# Reading an antibody interface with UPF0235 protein HYPDE_39368

The target, UPF0235 protein HYPDE_39368 from Pseudomonadota: MSDVRDGAFPERKPWRHGAACVIAHFRLTPKSSKDAVEGVTSTSDGPAFQARVRAVPEHGAANEALEELVARWLNLPKRSVSLASGGKSRLKALRIAGEPEALDRLLQMKINEFQR

The starting antibody Fv: VH: QVQLQQSDAELVKPGASVKISCKASGYDITKYFIHWVKQKPEQGLEWIGYIYLLVLFTKYNEKFKGKATLTADKSSSTAYMQLNSLTSEDSAVYFCKMWPDDYWGQGTTLTVSS VL: DIVMTQSQKFMSTSLGNRVSVTCKASQNIDTYLAWFQQKPGQSPKTLIYSASKRFSGVPDRFTGSGSGTDFTLTINNVQSEDLAEYFCQQNYKTPRTFGGGTKLEIK

Predicted structure:
Amino acid sequence: MSDVRDGAFPERKPWRHGAACVIAHFRLTPKSSKDAVEGVTSTSDGPAFQARVRAVPEHGAANEALEELVARWLNLPKRSVSLASGGKSRLKALRIAGEPEALDRLLQMKINEFQR
Amino acid sequence: QVQLQQSDAELVKPGASVKISCKASGYDITKYFIHWVKQKPEQGLEWIGYIYLLVLFTKYNEKFKGKATLTADKSSSTAYMQLNSLTSEDSAVYFCKMWPDDYWGQGTTLTVSS
Amino acid sequence: DIVMTQSQKFMSTSLGNRVSVTCKASQNIDTYLAWFQQKPGQSPKTLIYSASKRFSGVPDRFTGSGSGTDFTLTINNVQSEDLAEYFCQQNYKTPRTFGGGTKLEIK
Repeated sequence: MSDVRDGAFPERKPWRHGAACVIAHFRLTPKSSKDAVEGVTSTSDGPAFQARVRAVPEHGAANEALEELVARWLNLPKRSVSLASGGKSRLKALRIAGEPEALDRLLQMKINEFQR
Repeated sequence: QVQLQQSDAELVKPGASVKISCKASGYDITKYFIHWVKQKPEQGLEWIGYIYLLVLFTKYNEKFKGKATLTADKSSSTAYMQLNSLTSEDSAVYFCKMWPDDYWGQGTTLTVSS
Repeated sequence: DIVMTQSQKFMSTSLGNRVSVTCKASQNIDTYLAWFQQKPGQSPKTLIYSASKRFSGVPDRFTGSGSGTDFTLTINNVQSEDLAEYFCQQNYKTPRTFGGGTKLEIK
């Protein structure tokens, strides 16, 4: 029986706690026909929310569109959501300001909505 | 501008309960964490807890578990704090605060007098 | 619980001077610290969030600095309307905790 207490595994969640926030991971498809968060997918860096935006991937437009999309998706103020990493990558990390325990509940609710 | 309008001052007897309201005019209350804070004269501020209405989540400071109950009503954009089994130690000004936008209500003075 | 300490309860200064209000956390809270101003008879107002970022509408003469455990609110060119009590608060984890406050008197 192995001991797995090392905490390196986020238990299949595309987000983790930060101080007064969560850091949530997204795989972004720009230049799409729609703006939507469509589920959870596997990436080289672990699970991520799959997102599409209409915006092109130039001059930060796709990043801004993703921030706005995620704020609408979670019903949070726009200023609560900002890019934490992945500026030129399709694998983005967004900082979502809020109380981590409450945001756990919100994000789990959103995952459950995909499984209908 | 956001206005957090709290209910009027209360004068109550020991052992009673009171329910303080905090109306968030101009905002969708479900977008925010509504925090409650206690301030006694000549003392600092104490955090009581918060409610996040979208997922009906509350978190309390252990010191206030059993004393305070936080609720909210989406249709009226109003958060509530009920304080139970009141004593003179509960006499204070109570504030609601919207976060992360960090706006404060005007405060509700509670006086518990025998 | 994270204890927030403001060692100076009272400070006195003159118009135009520079004052510094200090706050110490009992553990590392990175930059998750806010400063509030409370004028007599009023509710608190947020001055600084994230240790150093001014809240909307706050004059440039208010600045915040520090990280980890030691934080400072600096008021440059003190004005008569700065007569208030100043509190720090950590928002690193729950329960959120406040410093004891520093009352600023202006001669």

The site centers on a target loop carrying Gly98 and Glu99 and the helix that follows, from Glu101 to Met109. Nearby lie the stretch from Leu74 to Ser80 and a loop bearing Ala19 and Ala20. Antibody residues take the prefix H: (heavy) or L: (light) and are numbered sequentially along each chain, while target residues have no prefix.

All structures here are computed, so every effect on binding is a prediction rather than a measurement. Each variant is built on and compared with the incumbent, the best design so far.

## Around Glu99 and Asn75

Problem. H:Tyr50, in CDR-H2, packs against Glu99. Is H:Tyr50Glu worth ordering: should it bind better or worse than the starting design?

Solution. Far worse; predicted binding drops sharply, and the model cannot place the antibody reliably. The mutation removes an aromatic surface and probably sets one carboxylate against another at Glu99.

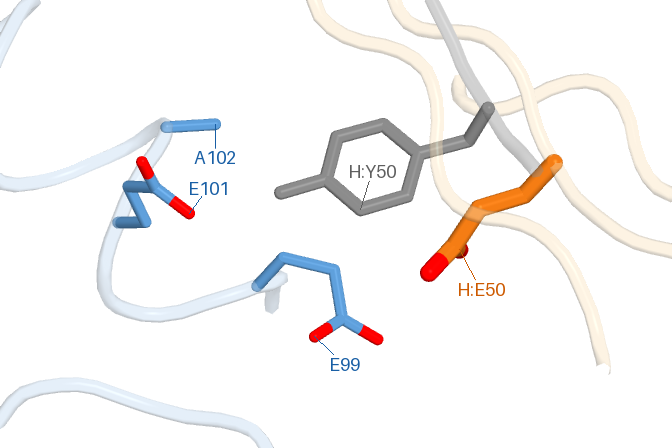
H:Tyr50Glu near Glu99, Glu101 and Ala102, with the old side chain gray, the new one orange and target residues blue. Throughout, dashed lines are the polar contacts of just the one model drawn; the text follows the consensus of the predictions, so the two can differ.

Problem. In CDR-H1, H:Phe33 lies against Gly98, Glu99 and Leu103, and H:His35 hydrogen-bonds to Glu99. Is H:Phe33Gly/H:His35Asn positive, negative or null for affinity?

Solution. Strongly negative, by prediction, with no dependable binding geometry. Glycine likely leaves a cavity where the ring sat, and the shorter asparagine may not reach Glu99. Either could be responsible.

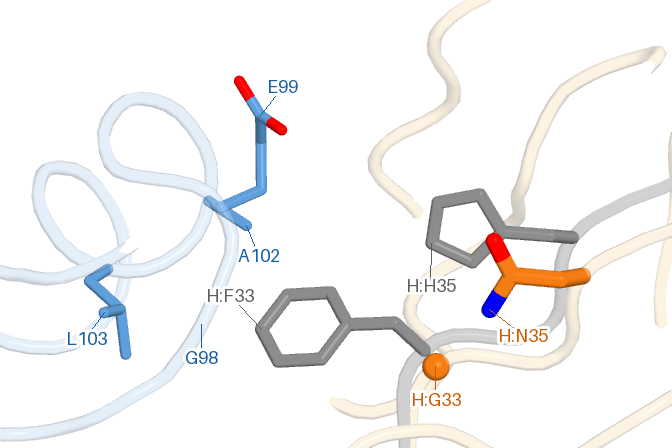
H:Phe33Gly/H:His35Asn with Gly98, Glu99, Ala102 and Leu103.

Problem. H:Lys31, in CDR-H1, rests on Asn75 and Pro77. Does H:Lys31Leu bind less or more avidly than the incumbent?

Solution. Much less avidly, the model predicts, and the complex becomes uncertain. Leucine keeps some hydrocarbon but lacks lysine's reach and charged tip, which may matter beside this partly polar loop.

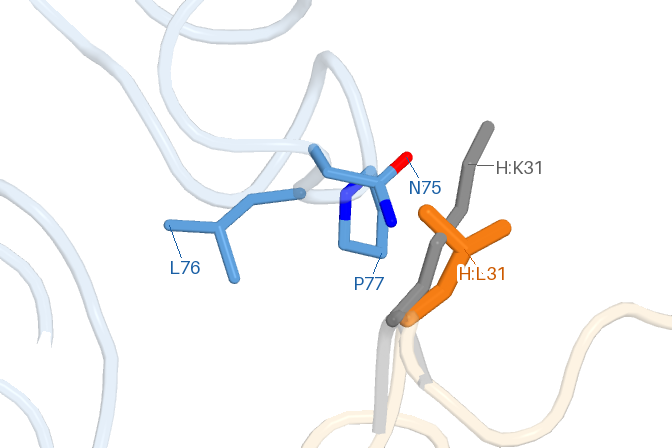
H:Lys31Leu beside Asn75, Leu76 and Pro77.

Problem. H:Tyr50 contacts Glu99, while L:Asn91, in CDR-L3, only grazes Ala20. Would H:Tyr50Arg/L:Asn91Ile bind better or worse?

Solution. Far worse; computed binding falls steeply and no convincing complex emerges. Arginine might seem a natural partner for Glu99, but H:His35 and L:Arg96 already engage that carboxylate. Tyrosine's shape may count for more than added charge, though the light-chain mutation could also do harm.

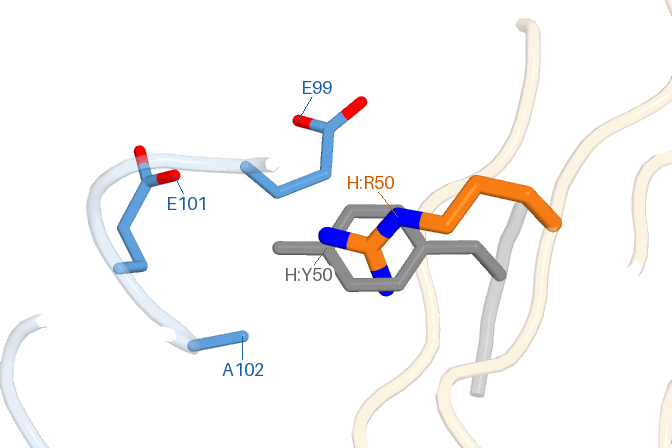
H:Tyr50Arg near Glu99, Glu101 and Ala102.

## The helix face and the Ala20 side

Problem. H:Tyr52, in CDR-H2, covers a hydrophobic patch formed by Leu76, Ala102 and Leu106. How does H:Tyr52Pro rate for affinity?

Solution. Strongly negative, most likely, since the prediction is much poorer and yields no trustworthy pose. Proline probably cannot span the patch, and its constrained backbone may distort the loop.

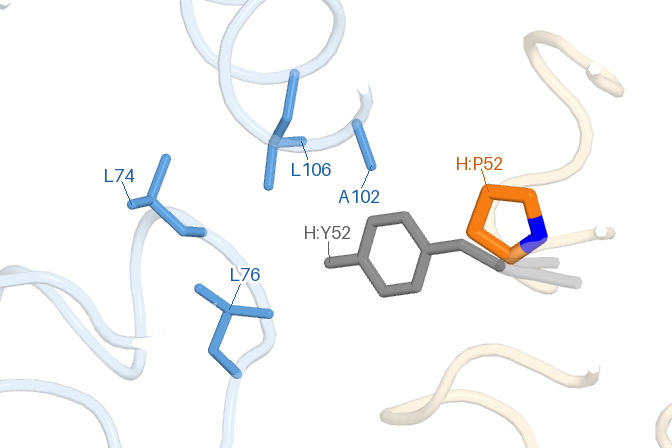
H:Tyr52Pro facing Leu74, Leu76, Ala102 and Leu106.

Problem. H:Trp99, in CDR-H3, touches Ala20, Gly98 and Glu99. Is H:Trp99Asn a less or more avid binder?

Solution. About equally avid in the model, so the starting design remains the incumbent. The asparagine makes no lasting contact with the target. Tryptophan apparently brings little net benefit, perhaps because its bulk costs as much as its packing earns.

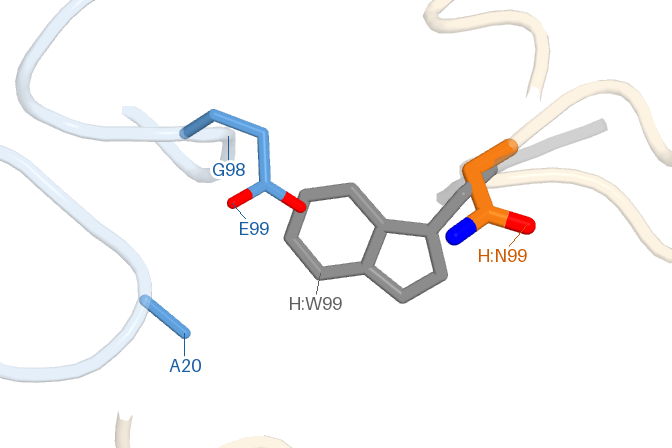
H:Trp99Asn with Ala20, Gly98 and Glu99.

Problem. H:Tyr50 sits against Glu99, and L:Tyr32, in CDR-L1, against Ala19 and Ala20. Should H:Tyr50Trp/L:Tyr32Arg bind better or worse?

Solution. Far worse; expected binding drops heavily, and the docking is unreliable. Tryptophan may crowd the space by Glu99, and arginine may suit the small nonpolar alanines poorly. The pair does not separate these effects.

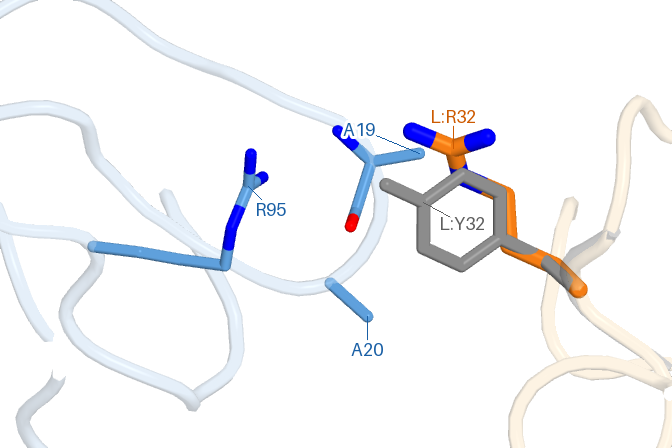
L:Tyr32Arg near Ala19, Ala20 and Arg95.

Problem. H:Tyr52 spans Leu76, Ala102 and Leu106, and nearby H:Leu54 also meets Leu106. Is H:Tyr52Ile/H:Leu54Phe positive, negative or null?

Solution. Strongly negative in the calculation, which settles on no clear arrangement. Both new residues are hydrophobic, so that property alone seems insufficient. Branched isoleucine may fit badly where a flat ring lay, or phenylalanine may be too bulky.

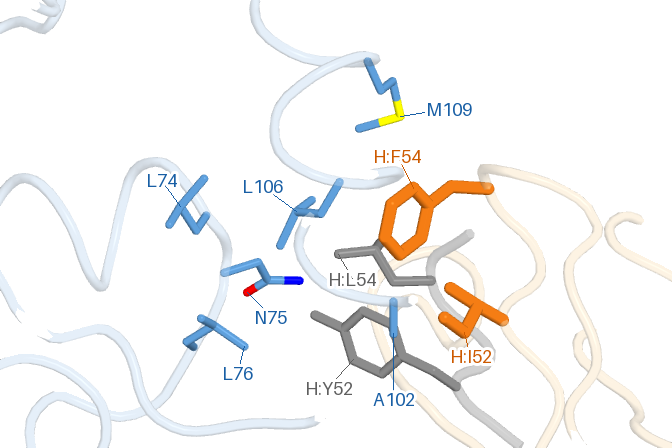
H:Tyr52Ile/H:Leu54Phe with Leu74, Leu76, Ala102, Leu106 and Met109.

Problem. H:Trp99 still contacts Ala20, Gly98 and Glu99. Does H:Trp99Phe bind less or more avidly?

Solution. More avidly, as modeled, and it becomes the incumbent. Phenylalanine keeps the packing on Gly98 and Glu99 but leaves Ala20. Elsewhere, H:Lys59 stops packing against Glu101. Lost contacts do not explain a gain, but the smaller ring plausibly fits more easily than tryptophan while supplying surface that asparagine lacks.

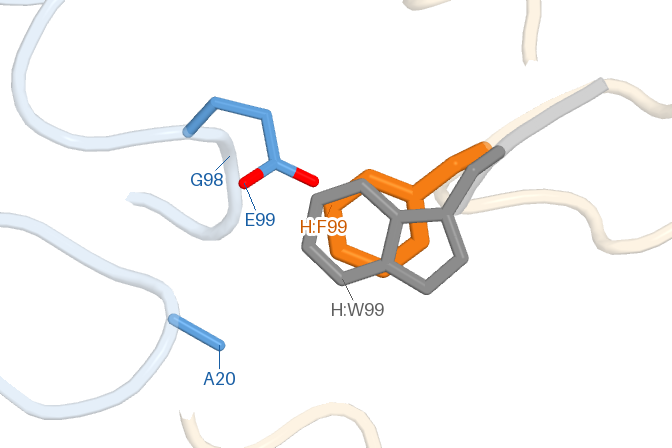
H:Trp99Phe with Ala20, Gly98 and Glu99.

## The Leu74 to Pro77 stretch and its neighbors

Problem. In the incumbent, H:Lys31 packs against Asn75, and L:Thr94, in CDR-L3, has no consistent target contact. Would H:Lys31Tyr/L:Thr94Tyr bind better or worse?

Solution. Worse; predicted binding drops. Yet H:Tyr31 reaches both Asn75 and Pro77, and L:Tyr94 packs against Glu99 and hydrogen-bonds to it. H:Tyr52 also regains Leu76, and H:Lys59 its packing on Glu101. These added contacts leave the decline unexplained, although losing the positive charge at H:31 is a feature shared with the leucine variant.

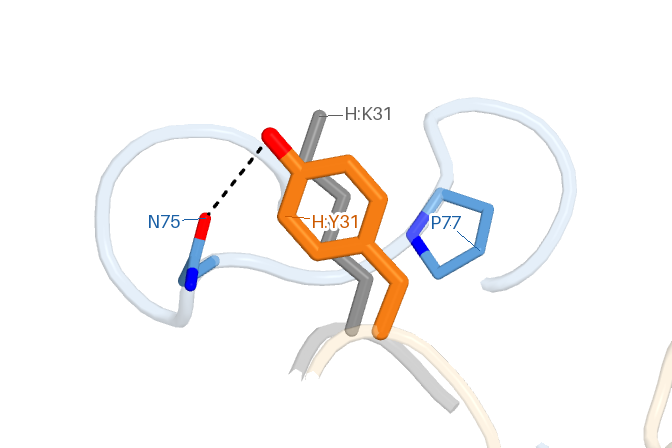
H:Lys31Tyr beside Asn75 and Pro77.

Problem. H:Tyr52 now lies on Ala102 and Leu106, and L:Asn91 brushes Ala20. How does H:Tyr52Asp/L:Asn91Ser rate?

Solution. Strongly negative, by prediction, without a credible bound structure. Burying a short, charged aspartate against a hydrophobic patch is probably costly, though a contribution from the serine cannot be excluded.

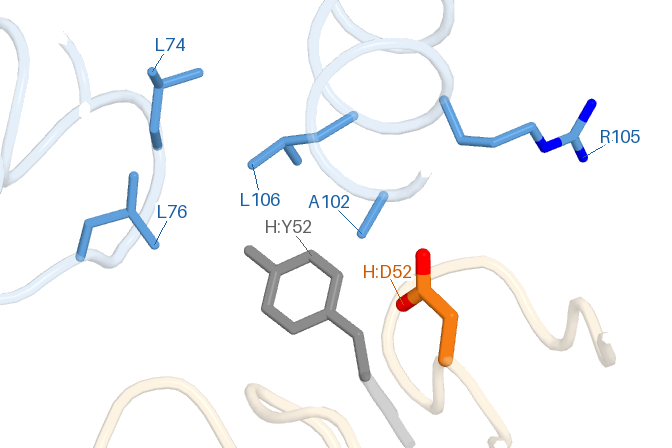
H:Tyr52Asp facing Leu76, Ala102, Arg105 and Leu106.

Problem. H:Lys31 contacts Asn75, and H:Leu54 contacts Leu106. Is H:Lys31Arg/H:Leu54Gln less or more avid than the incumbent?

Solution. More avid, the model predicts, and both mutations join H:Trp99Phe in the new incumbent. H:Arg31 packs against Asn75 and Pro77 and hydrogen-bonds to the Leu76 backbone. H:Gln54 keeps the Leu106 contact and hydrogen-bonds to the Leu74 backbone. Long side chains with polar tips seem well suited to packing here while satisfying exposed backbone groups, but neither mutation can be credited alone.

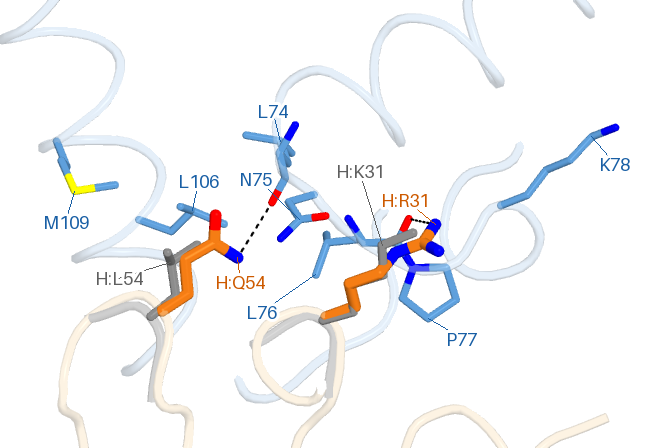
H:Lys31Arg/H:Leu54Gln with Leu74, Asn75, Leu76, Pro77 and Leu106.

## From the Ala19 loop across to the helix

Problem. In CDR-H3, H:Phe99 rests on Gly98, and H:Pro100 lightly touches Ser80 and Ala97. Should H:Phe99Asn/H:Pro100Gly bind better or worse?

Solution. Worse; computed binding falls. H:Asn99 merely skims Pro77, and H:Gly100 holds no stable contact. This agrees with the single mutations, in which phenylalanine fared better than asparagine against the same starting design. Replacing proline with glycine may also loosen the loop.

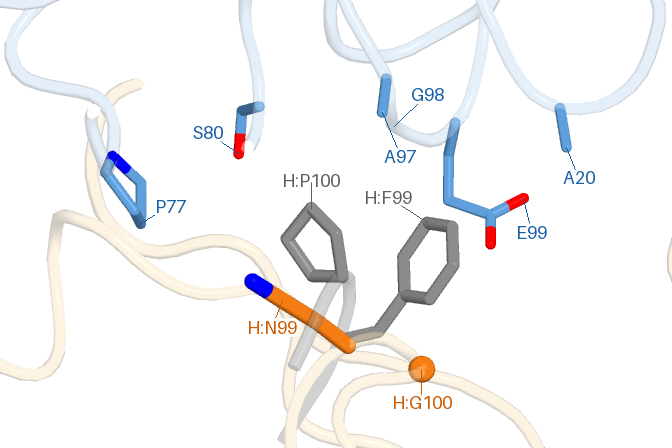
H:Phe99Asn/H:Pro100Gly near Pro77, Ser80, Ala97 and Gly98.

Problem. L:Tyr32 covers Ala19 and Ala20, and L:Thr94 just reaches Glu99. Is L:Tyr32Asn/L:Thr94Leu positive, negative or null?

Solution. Positive, according to the prediction, and both mutations are carried forward. L:Asn32 contacts only Ala19, and L:Leu94 stays marginal at Glu99. Meanwhile H:Asp101, the salt-bridge partner of Arg79, now also packs against it. The local contacts offer little explanation. Less bulk near Ala20 may let the antibody settle differently, but the leucine could matter too.

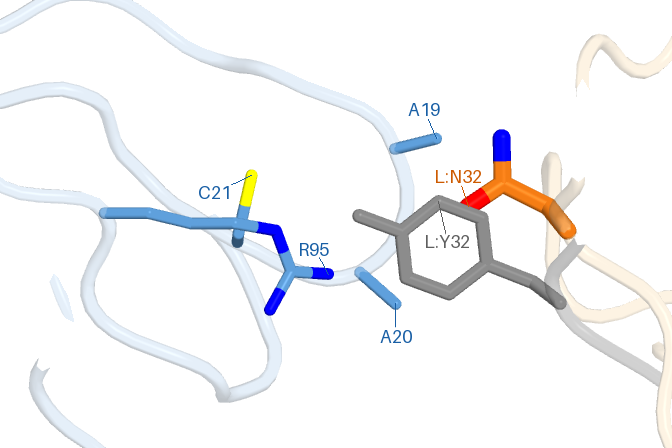
L:Tyr32Asn near Ala19, Ala20, Cys21 and Arg95.

Problem. H:Phe33 packs against Gly98, Glu99, Ala102 and Leu103, while H:His35 both touches and hydrogen-bonds to Glu99. Does H:Phe33Tyr/H:His35Phe bind less or more avidly?

Solution. Less avidly, in the model. H:Tyr33 gains a hydrogen bond to the Glu99 backbone but loses Leu103. H:Phe35 still touches Glu99 but cannot hydrogen-bond, and H:Asp101 loses its packing on Arg79. The new backbone bond probably fails to repay the lost packing and the missing partner for the carboxylate.

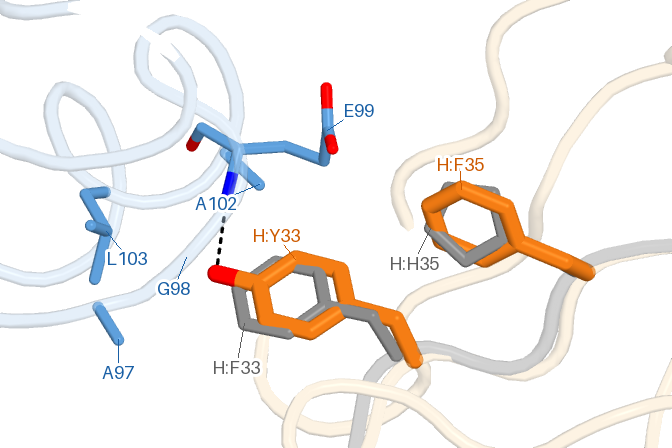
H:Phe33Tyr/H:His35Phe with Gly98, Glu99, Ala102 and Leu103.

Problem. H:Tyr52 contacts Leu76, Ala102 and Leu106, and H:Val55, also in CDR-H2, contacts Arg105, Leu106 and Met109. Would H:Tyr52Phe/H:Val55Ile bind better or worse?

Solution. Neither; predicted binding is about the same, and the incumbent stays. Both replacements keep their predecessors' contacts, although H:Gln54 slips off Leu106. Given the proline, isoleucine and aspartate variants, the ring at H:52 appears to matter more than its hydroxyl.

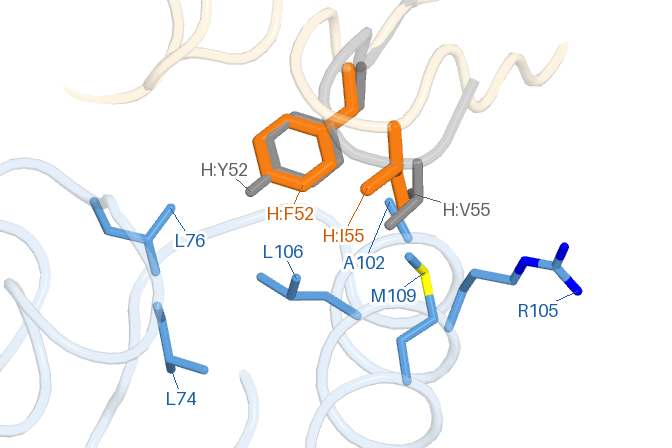
H:Tyr52Phe/H:Val55Ile with Leu76, Ala102, Arg105, Leu106 and Met109.

## What the target asks of a binder

The best design overall is H:Lys31Arg/H:Leu54Gln/H:Trp99Phe/L:Tyr32Asn/L:Thr94Leu. It is predicted to bind far better than the start, with a confidently modeled interface.

Its sequence: VH: QVQLQQSDAELVKPGASVKISCKASGYDITRYFIHWVKQKPEQGLEWIGYIYLQVLFTKYNEKFKGKATLTADKSSSTAYMQLNSLTSEDSAVYFCKMFPDDYWGQGTTLTVSS VL: DIVMTQSQKFMSTSLGNRVSVTCKASQNIDTNLAWFQQKPGQSPKTLIYSASKRFSGVPDRFTGSGSGTDFTLTINNVQSEDLAEYFCQQNYKLPRTFGGGTKLEIK

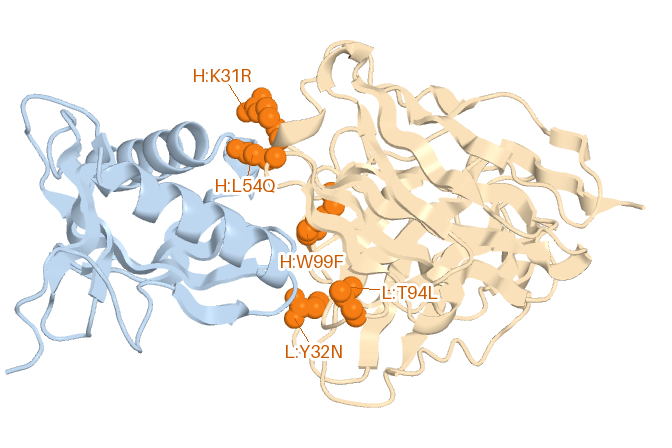
The whole final complex, with the target pale blue, the antibody pale orange and side chains that differ from the start as orange spheres.

The predictions favor an aromatic core. That means phenylalanine at H:33 over Gly98 through Leu103, tyrosine at H:50 beside Glu99, and tyrosine or phenylalanine at H:52 on the Leu76, Ala102 and Leu106 patch. Valine or isoleucine at H:55 extends the packing along the helix, as does H:Phe57, which is never varied. At H:99, phenylalanine is preferred to tryptophan or asparagine.

Around that core, the favored design gives the target's charges partners: H:His35 and L:Arg96 for Glu99, H:Lys59 for Glu101, and H:Asp101 for Arg79. Of these, only H:His35 is mutated, and never alone. Arginine at H:31 and glutamine at H:54, favored together, reach the backbone from Leu74 to Leu76. On the light chain, asparagine at L:32 and leucine at L:94 are likewise favored as a pair.

The predictions argue against replacing H:Tyr50, removing the ring at H:52, changing H:Phe33 and H:His35 together, or putting leucine at H:31. They also caution against choosing by contacts alone, since added tyrosines can touch more of the target and still lower expected affinity.